# Mutating a minibinder against a GAF domain protein

The target is a GAF domain-containing protein from Streptomycetaceae.

Target sequence: MSAVPGERRPARREKGTVVEMTQPTAPAAPSTDPVVAELLQSVVDVARAIFGAQAGSIMLLDHQSFELVFQAVSGQGQEFLIGRRFPAGQGIAGWVAGSGEPMIVDDLRRSATFDHETAESTGYVPDALMAAPLVHDDRVLGVLEVLDPAPGPTRAGLPELELLALFARQAAVALRVAVDSSATVPAAEERDRAVRLLAEVQRLIGDRADW

Starting minibinder: MPPNLNVIVQEKYEEIVKGDPGRDDMRKLHKKIFRMLFKVYDNIDLSKEEKKKKFDEVEKYLEKEAKKLKKKFDKKVVEAFLKLLKMRIKALKE

Co-folded model of the target and the binder:
């Protein structure tokens, strides 16, 4: 089960794409709790809408294998990425995970860090990206990326990268709380608060996204 | 070098500086060093040899700033922080 359209597949050799890029031995269905999966999907959809981006993704860090795993994606034809894995030290996402700092790359064609090979395997090669870490308690849980965001110096009065980083931090709190679903009432209240905050931010940005 | 070194280093860094009064200063320096490293690494116009030279310059800057921190904060914590960032820089040269 290939993640890439036939004519856009990586070179099909005896040691094909599966062996040389990552360890996808079979199509990986997410083993994530359905509630967590729904939360992550909502976050990436909202982020894509906020920034007018062509695509967006959330990758979670697997601390056992030190891989980033696509857990949610937004944008045309990107659903096949869910469950794909790659080493957490590679690409722009890897630098974000390794630094705990957000990054923007305006011209990916001139980036030595961007994983061009993986992007080409998806059938979509972006020109620009913004990425921010999902950080909670000084730990990186994952990375939120938006690809080819619409031009704009600020949204809701904030520089774009700062807004993405703020959104990612709030999403990290919500994710942490959702994973601890067996927690007390305070944990449930925190999750509800985070969801309301995300919705409020979306309404605020939606009025300005027509620019 | 393990391909996940950046993430392993980041997690160990946070453990090393946790609770130390110099944590904010070390975080500030860590952020600056990492931005400098990324700017060098990401530049397609630099040869591998030119990148190595620039990484050496970043390492020397790190050592200079760490020396200042050792005067103000726990020398063992700052030294552990310094060693960890040097590992990261060495991996980038390879």
């Amino acid at each position: 089960m290939s993640a890439v359209p036939g004519e856009r597949r990586p070179a099909r050799r005896e040691k094909g794409t599966v062996v040389e890029m990552t360890q996808p031995t079979a199509p990986a269905a997410p083993s994530t709790d359905p509630v967590v999966a729904e939360l992550l999907q909502s976050v990436v959809d909202v982020a894509r809408a906020i920034f007018g981006a062509q695509a967006g993704s959330i990758m979670l860090l697997d601390h056992q294998s030190f891989e980033l795993v696509f857990q949610a994606v937004s944008g045309q034809g990107q659903e096949f990425l869910i469950g794909r894995r790659f080493p957490a030290g590679q690409g722009i996402a890897g630098w974000v995970a390794g630094s705990g700092e957000p990054m923007i790359v305006d011209d990916l064609r001139r980036s030595a860090t961007f994983d061009h090979e993986t992007a080409e395997s998806t059938g979509y090669v972006p020109d620009a990206l913004m990425a921010a870490p999902l950080v909670h308690d000084d730990r990186v849980l994952g990375v939120l990326e938006v690809l080819d965001p619409a031009p704009g110096p600020t949204r809701a009065g904030l520089p774009e990268l700062e807004l993405l980083a703020l959104f990612a931090r709030q999403a990290a709190v919500a994710l942490r709380v959702a994973v601890d679903s067996s927690a007390t009432v305070p944990a449930a209240e925190e999750r509800d608060r985070a969801v309301r905050l995300l919705a409020e931010v979306q309404r605020l940005i939606g009025d300005r996204a027509d620019w | 070098m393990p391909p996940n070194l950046n993430v392993i280093v980041q997690e160990k860094y946070e453990e090393i500086v946790k609770g130390d009064p110099g944590r904010d200063d070390m975080r500030k320096l860590h952020k600056k060093i990492f931005r400098m490293l990324f700017k060098v690494y990401d530049n397609i116009d630099l040869s591998k040899e030119e990148k190595k030279k620039k990484f050496d310059e970043v390492e020397k800057y790190l050592e200079k700033e760490a020396k200042k921190l050792k005067k103000k904060f726990d020398k063992k914590v700052v030294e552990a922080f310094l060693k960890l960032l040097k590992m990261r820089i060495k991996a980038l040269k390879e």

All structures and binding effects described here were computed, and none was measured.

## Q10R and Y41H

When Q10R and Y41H were introduced into the binder, the predicted verdict was improved binding. Q10, in helix 1, had rested against target G98 and S99. The longer arginine kept those contacts, reached G100 and V140, and hydrogen-bonded to the backbone of S99. In helix 2, H41 lay against target W95 and T113, as the tyrosine had. The arginine's reach was a plausible source of the gain, but neither mutation was tested alone. This variant became the incumbent, the best design so far and the basis for the next comparison.

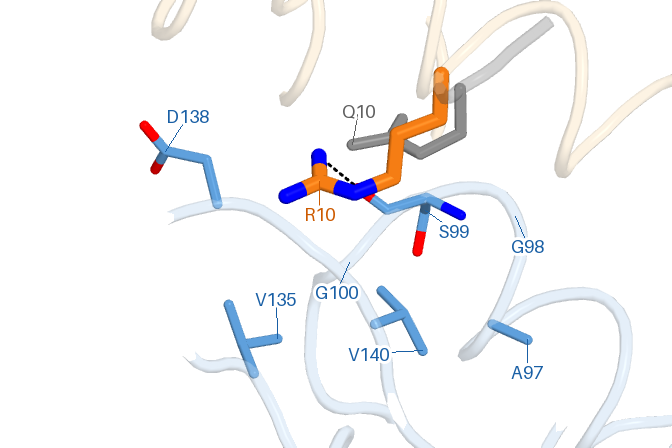
Close-up of Q10R with target G98, S99, G100 and V140, showing the old side chain in gray, the new one in orange and target residues in blue. Each close-up shows one of several predicted models, with close polar atoms joined by dashes; the text goes by what most predictions agree on, which may be fewer bonds.

## R27L and F38N

For R27L with F38N, the model expected binding to fall sharply, and it could not place the binder reliably. Both positions lie in helix 2. R27 had formed a salt bridge with target D138, while F38 had nestled among target I92, W95, M103, V105 and T113. Leucine cannot pair with a charge, and small, polar asparagine is a poor substitute for a phenyl ring. Either loss could have been responsible, and the incumbent stayed.

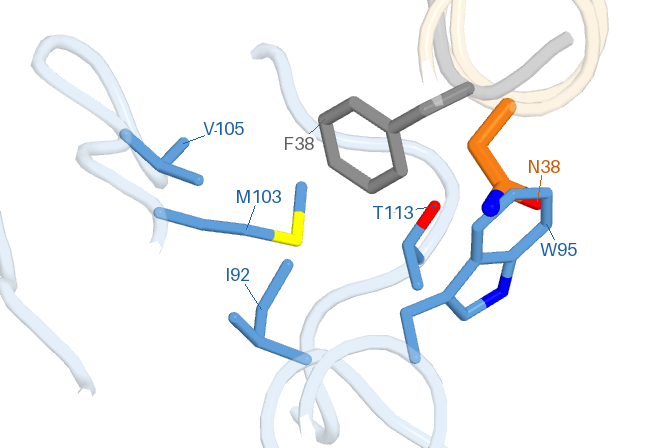
Close-up of F38N with target I92, W95, M103, V105 and T113.

## R10P

R10P gave a worse predicted binder and was discarded. Proline made no lasting contact where arginine had spanned target G98 to G100 and V140. The binder also shifted, and its P3 and N4 lost their hold on target P87, G89 and F66. Proline lacks both arginine's reach and the backbone NH needed within a helix, so it may have distorted helix 1 as well as removing contacts.

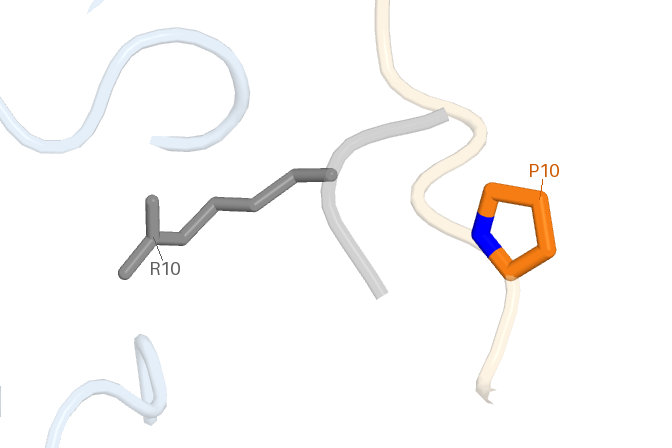
Close-up of R10P in the binder.

## F38I and L92F

Predicted binding after F38I and L92F was much weaker, with no dependable docking arrangement. Isoleucine kept position 38 hydrophobic, but its branched shape probably could not cover the patch around target I92 and M103 as a flat ring had. Binder L92, in helix 4, had touched target W95, where phenylalanine may have been too bulky. The two effects could not be separated, and neither mutation was kept.

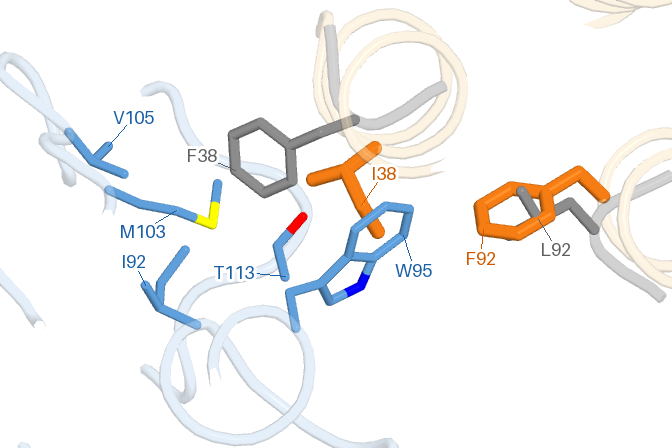
Close-up of F38I and L92F with target I92, W95, M103, V105 and T113.

## L37K

L37K lowered predicted affinity greatly and was rejected. L37, in helix 2, had leaned on target W95, whereas the lysine variant had no well-defined position on the target. Lysine can sometimes pair with an aromatic ring, but here the cost of sheltering its charge from water probably outweighed any such benefit.

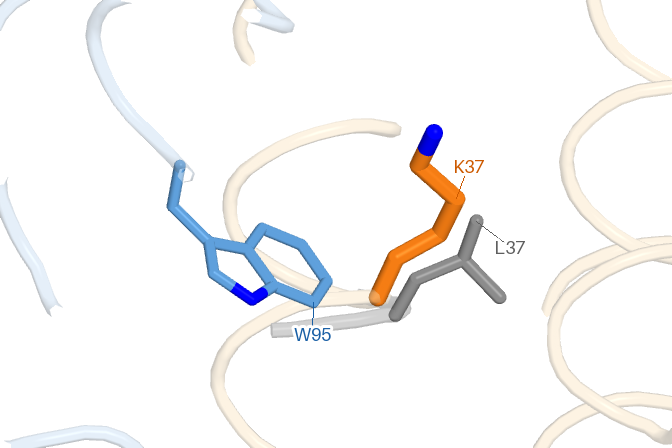
Close-up of L37K with target W95.

## E14K and D45Y

With E14K and D45Y, the computed verdict was severe impairment, and the binder's placement became uncertain. E14, in helix 1, had sat close to the like charge of target D138, so lysine might have seemed a natural fit. Target R139 was also nearby, however, and could have repelled it. Meanwhile, tyrosine removed the charge that binder D45, in the loop after helix 2, had used to bridge to target R110. The incumbent was retained.

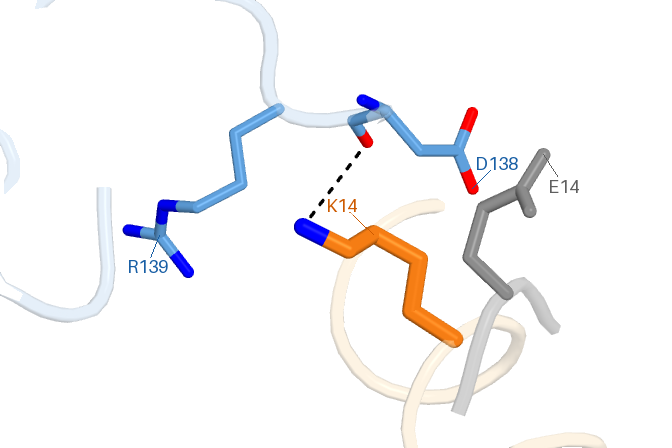
Close-up of E14K with target D138 and R139.

## D42S

For D42S, the model expected a steep fall in binding and found no convincing complex. D42, late in helix 2, had hydrogen-bonded to target S111 and T113 and to the backbone of A112 and T113. A carboxylate can accept hydrogen bonds from several directions, a role that serine's shorter, neutral side chain apparently could not fill. Aspartate was kept.

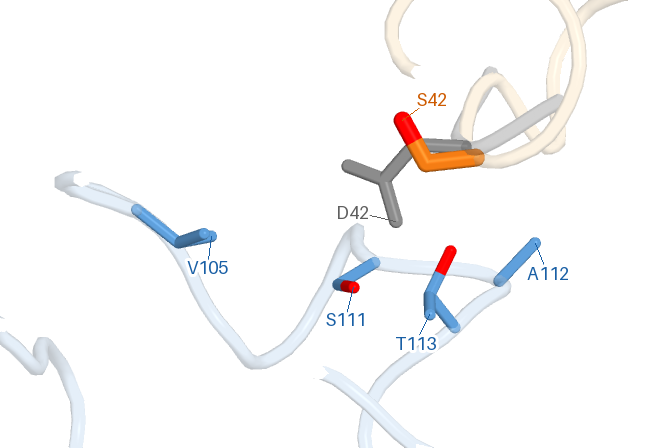
Close-up of D42S with target S111, A112 and T113.

## L37I and L92V

L37I with L92V made a worse binder in the prediction. Both new side chains still touched target W95, as the leucines had, but binder F38 lost contact with target V105. Isoleucine and valine branch close to the backbone and favor helices less than leucine does, which may have disturbed the fit. The pair was dropped.

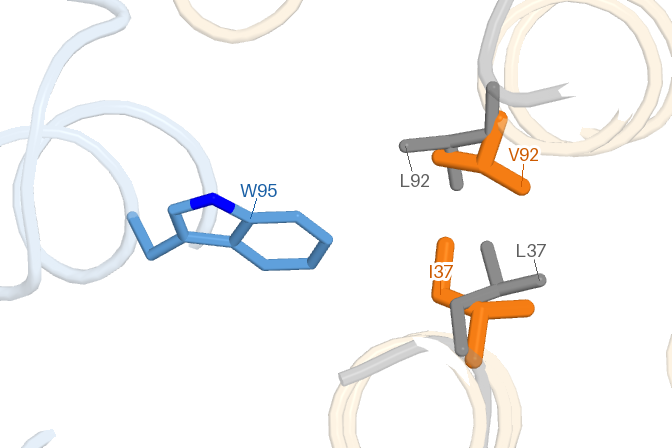
Close-up of L37I and L92V with target W95.

## F38M

Binding after F38M was predicted to be far weaker, and the binder again lacked a reliable placement. This variant isolated position 38. Methionine is large and hydrophobic, yet it did not stand in for phenylalanine against target I92, W95, M103, V105 and T113. The patch seemed to need a rigid, flat ring, an inference consistent with the asparagine and isoleucine variants. F38 stayed.

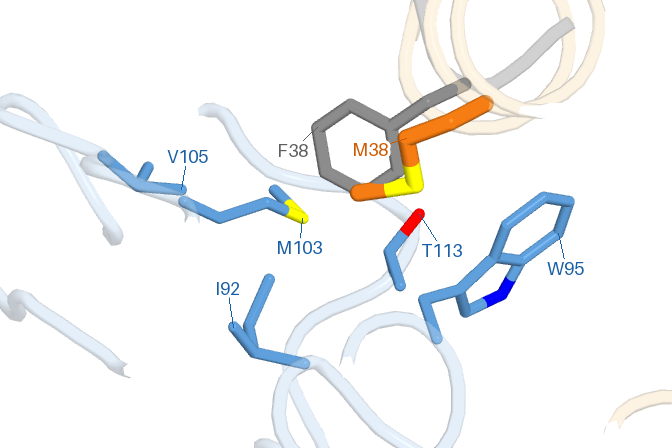
Close-up of F38M with target I92, W95, M103, V105 and T113.

## H41F

H41F reduced the computed affinity, so histidine was retained. Phenylalanine still met target W95 and T113, but elsewhere binder V7, R10 and I44 drew away from target A97, G100 and S111, respectively. A smaller, more polar ring may have seated better beside T113, although the local contacts did not reveal why.

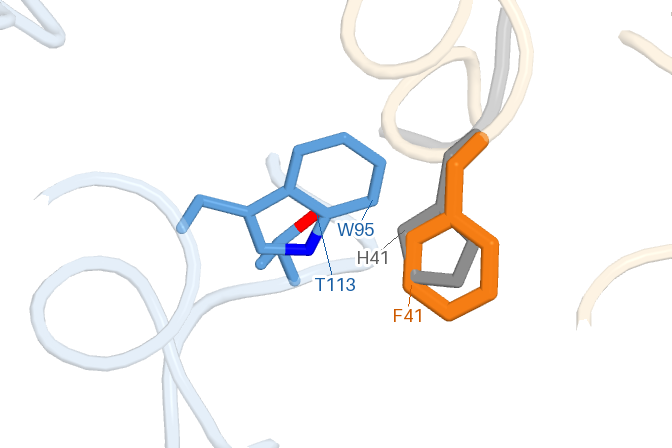
Close-up of H41F with target W95 and T113.

## R23H and F34V

When R23H and F34V were introduced, the predicted verdict was impairment. At position 23, in the loop before helix 2, histidine gave up the salt bridge to target D138 and found no steady partner. V34, in helix 2, still touched target W95 and S99, but offered less surface than phenylalanine. Binder V7 also lost target A97, and I44 lost S111 and A112. Either mutation could have loosened the interface, and neither was adopted.

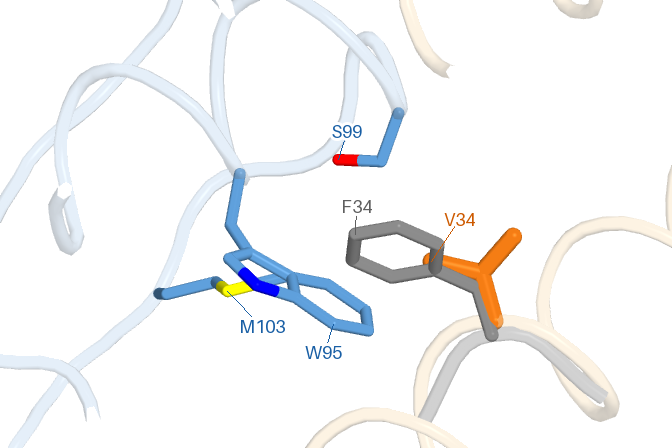
Close-up of F34V with target W95, S99 and M103.

## P3A

For P3A, the model expected binding to hold about level. Near the binder's N terminus, alanine preserved both the contact with target P87 and the backbone hydrogen bond to G89. That bond needs no particular side chain, which may explain the tolerance. With no clear gain, the incumbent stood.

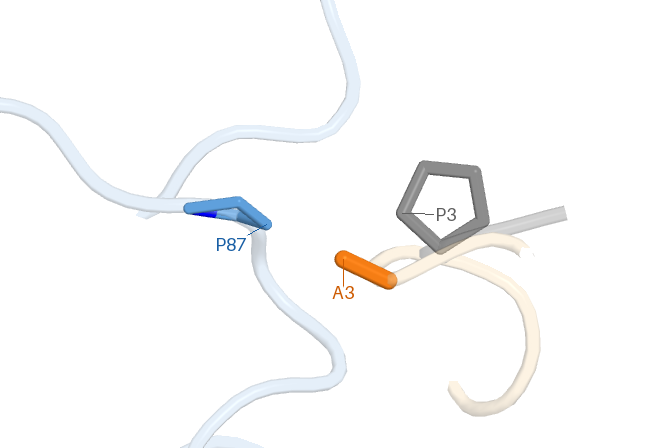
Close-up of P3A with target P87.

## N6P

N6P yielded a better predicted binder and became the incumbent. Asparagine had touched target G98, whereas proline settled against G89. Unlike position 10, position 6 lies in the first turn of helix 1, where a backbone NH is not needed for helical hydrogen bonding. Proline may therefore have steadied the start of the helix while fitting against a glycine.

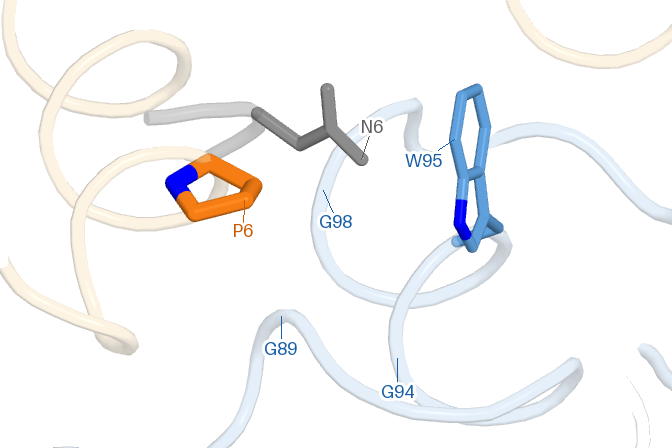
Close-up of N6P with target G89, G94, W95 and G98.

## R88F

Modelled binding after R88F was much weaker. In helix 4, phenylalanine touched target W95, as arginine had. Binder P3, E11 and R27 made new contacts, but R10 slipped from target S99 and G100, and R23 lost its salt bridge to D138. The rigid ring may have nudged the interface out of alignment, though these changes did not clearly account for so large a drop. R88 was kept.

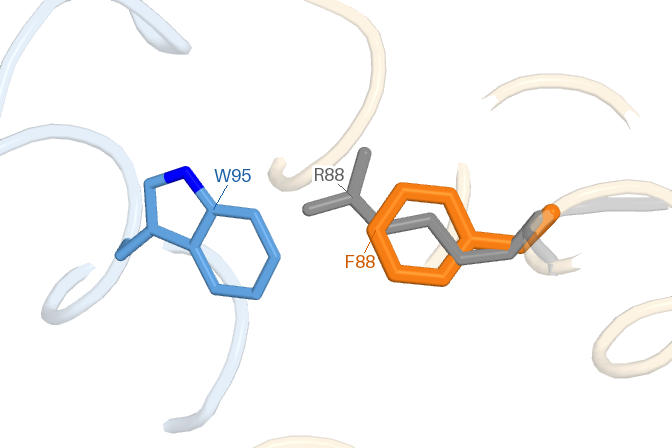
Close-up of R88F with target W95.

## N4W and M87V

N4W with M87V raised predicted affinity, and both were carried forward. N4, in helix 1, had touched target F66, and the broad tryptophan ring extended that contact to L197 and E200. In helix 4, V87 met target L204, where methionine had had no steady partner. The binder shifted, bringing I8 against target L197 and L198, while P3 lost its hydrogen bond to G89 and V7 left A88 and A97. Added hydrophobic contact may have outweighed the losses, but neither mutation could be credited alone.

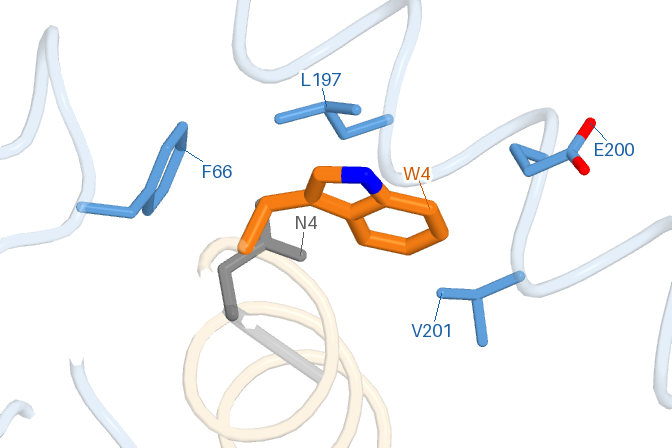
Close-up of N4W with target F66, L197, E200 and V201.

## R23Y

With R23Y, the computed verdict was improvement, making this variant the incumbent. Tyrosine gave up the salt bridge to target D138 and made no stable contact itself. Elsewhere, binder E11 settled against target H63, and E14 touched R139 and hydrogen-bonded to the backbone of V140, while P3 and I8 lost some contacts. The benefit was probably indirect. It also suggested that the lost salt bridge alone had not explained the result of R23H with F34V.

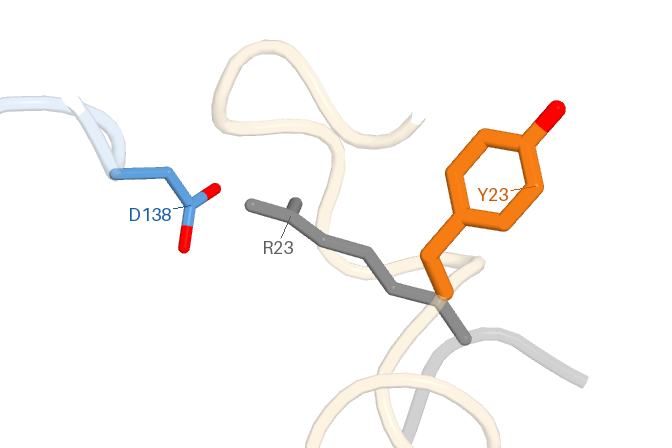
Close-up of R23Y with target D138.

## E14M and D45L

For E14M with D45L, the model expected binding to fall heavily. M14 still touched target D138 but lost R139 and the hydrogen bond to V140, and L45 lost the salt bridge to R110. Binder P3 and R10 gained contacts, but E11 parted from target H63, and V17 and G19 from D138. As with E14K and D45Y, both acids had been removed together, so their separate contributions remained unknown. The incumbent was unchanged.

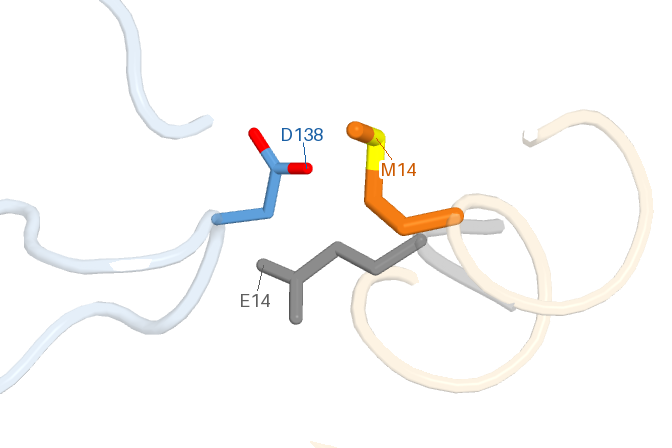
Close-up of E14M with target D138.

## The resulting design

The best design carried N4W, N6P, Q10R, R23Y, Y41H and M87V. It was predicted to bind far better than the starting design, with a confidently modelled interface.

Final sequence: MPPWLPVIVREKYEEIVKGDPGYDDMRKLHKKIFRMLFKVHDNIDLSKEEKKKKFDEVEKYLEKEAKKLKKKFDKKVVEAFLKLLKVRIKALKE

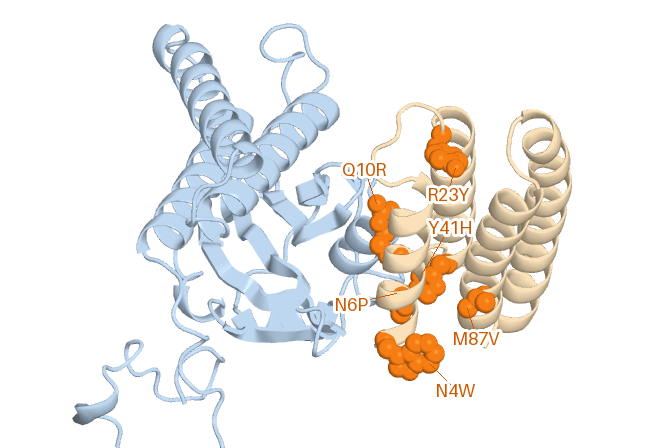
The whole final complex, with the target in pale blue, the binder in pale orange and side chains that differ from the start as orange spheres.

## What the predictions favor for this target

The predictions favor a close hydrophobic fit around target W95 and the adjoining I92 and M103. Binder F38 and L37 were especially sensitive, with F34, H41 and L92 completing the cluster. Position 38 appeared to need its aromatic ring, position 37 an uncharged side chain, and position 41 histidine over phenylalanine. Beside this cluster, they favor aspartate at 42 for hydrogen bonding to the target's S111 to T113 loop.

Along helix 1, the favored design placed tryptophan at 4 against target F66, proline at 6 against G89, and a long hydrogen-bond donor, arginine, at 10 near S99. Contacts with target L197 to L204 did not persist in the final model and are a less secure guide. Around the edges, binder E14 met target R139 and V140, while R27, K31 and D45 paired with target D138, E101 and R110, although none was tested alone. Position 3 tolerated alanine, and position 23 was better served by tyrosine than by a salt-bridging arginine.

The predictions argue against proline at 10, phenylalanine at 88, shortening D42, removing both E14 and D45, and assuming that any hydrophobic side chain can replace another around target W95.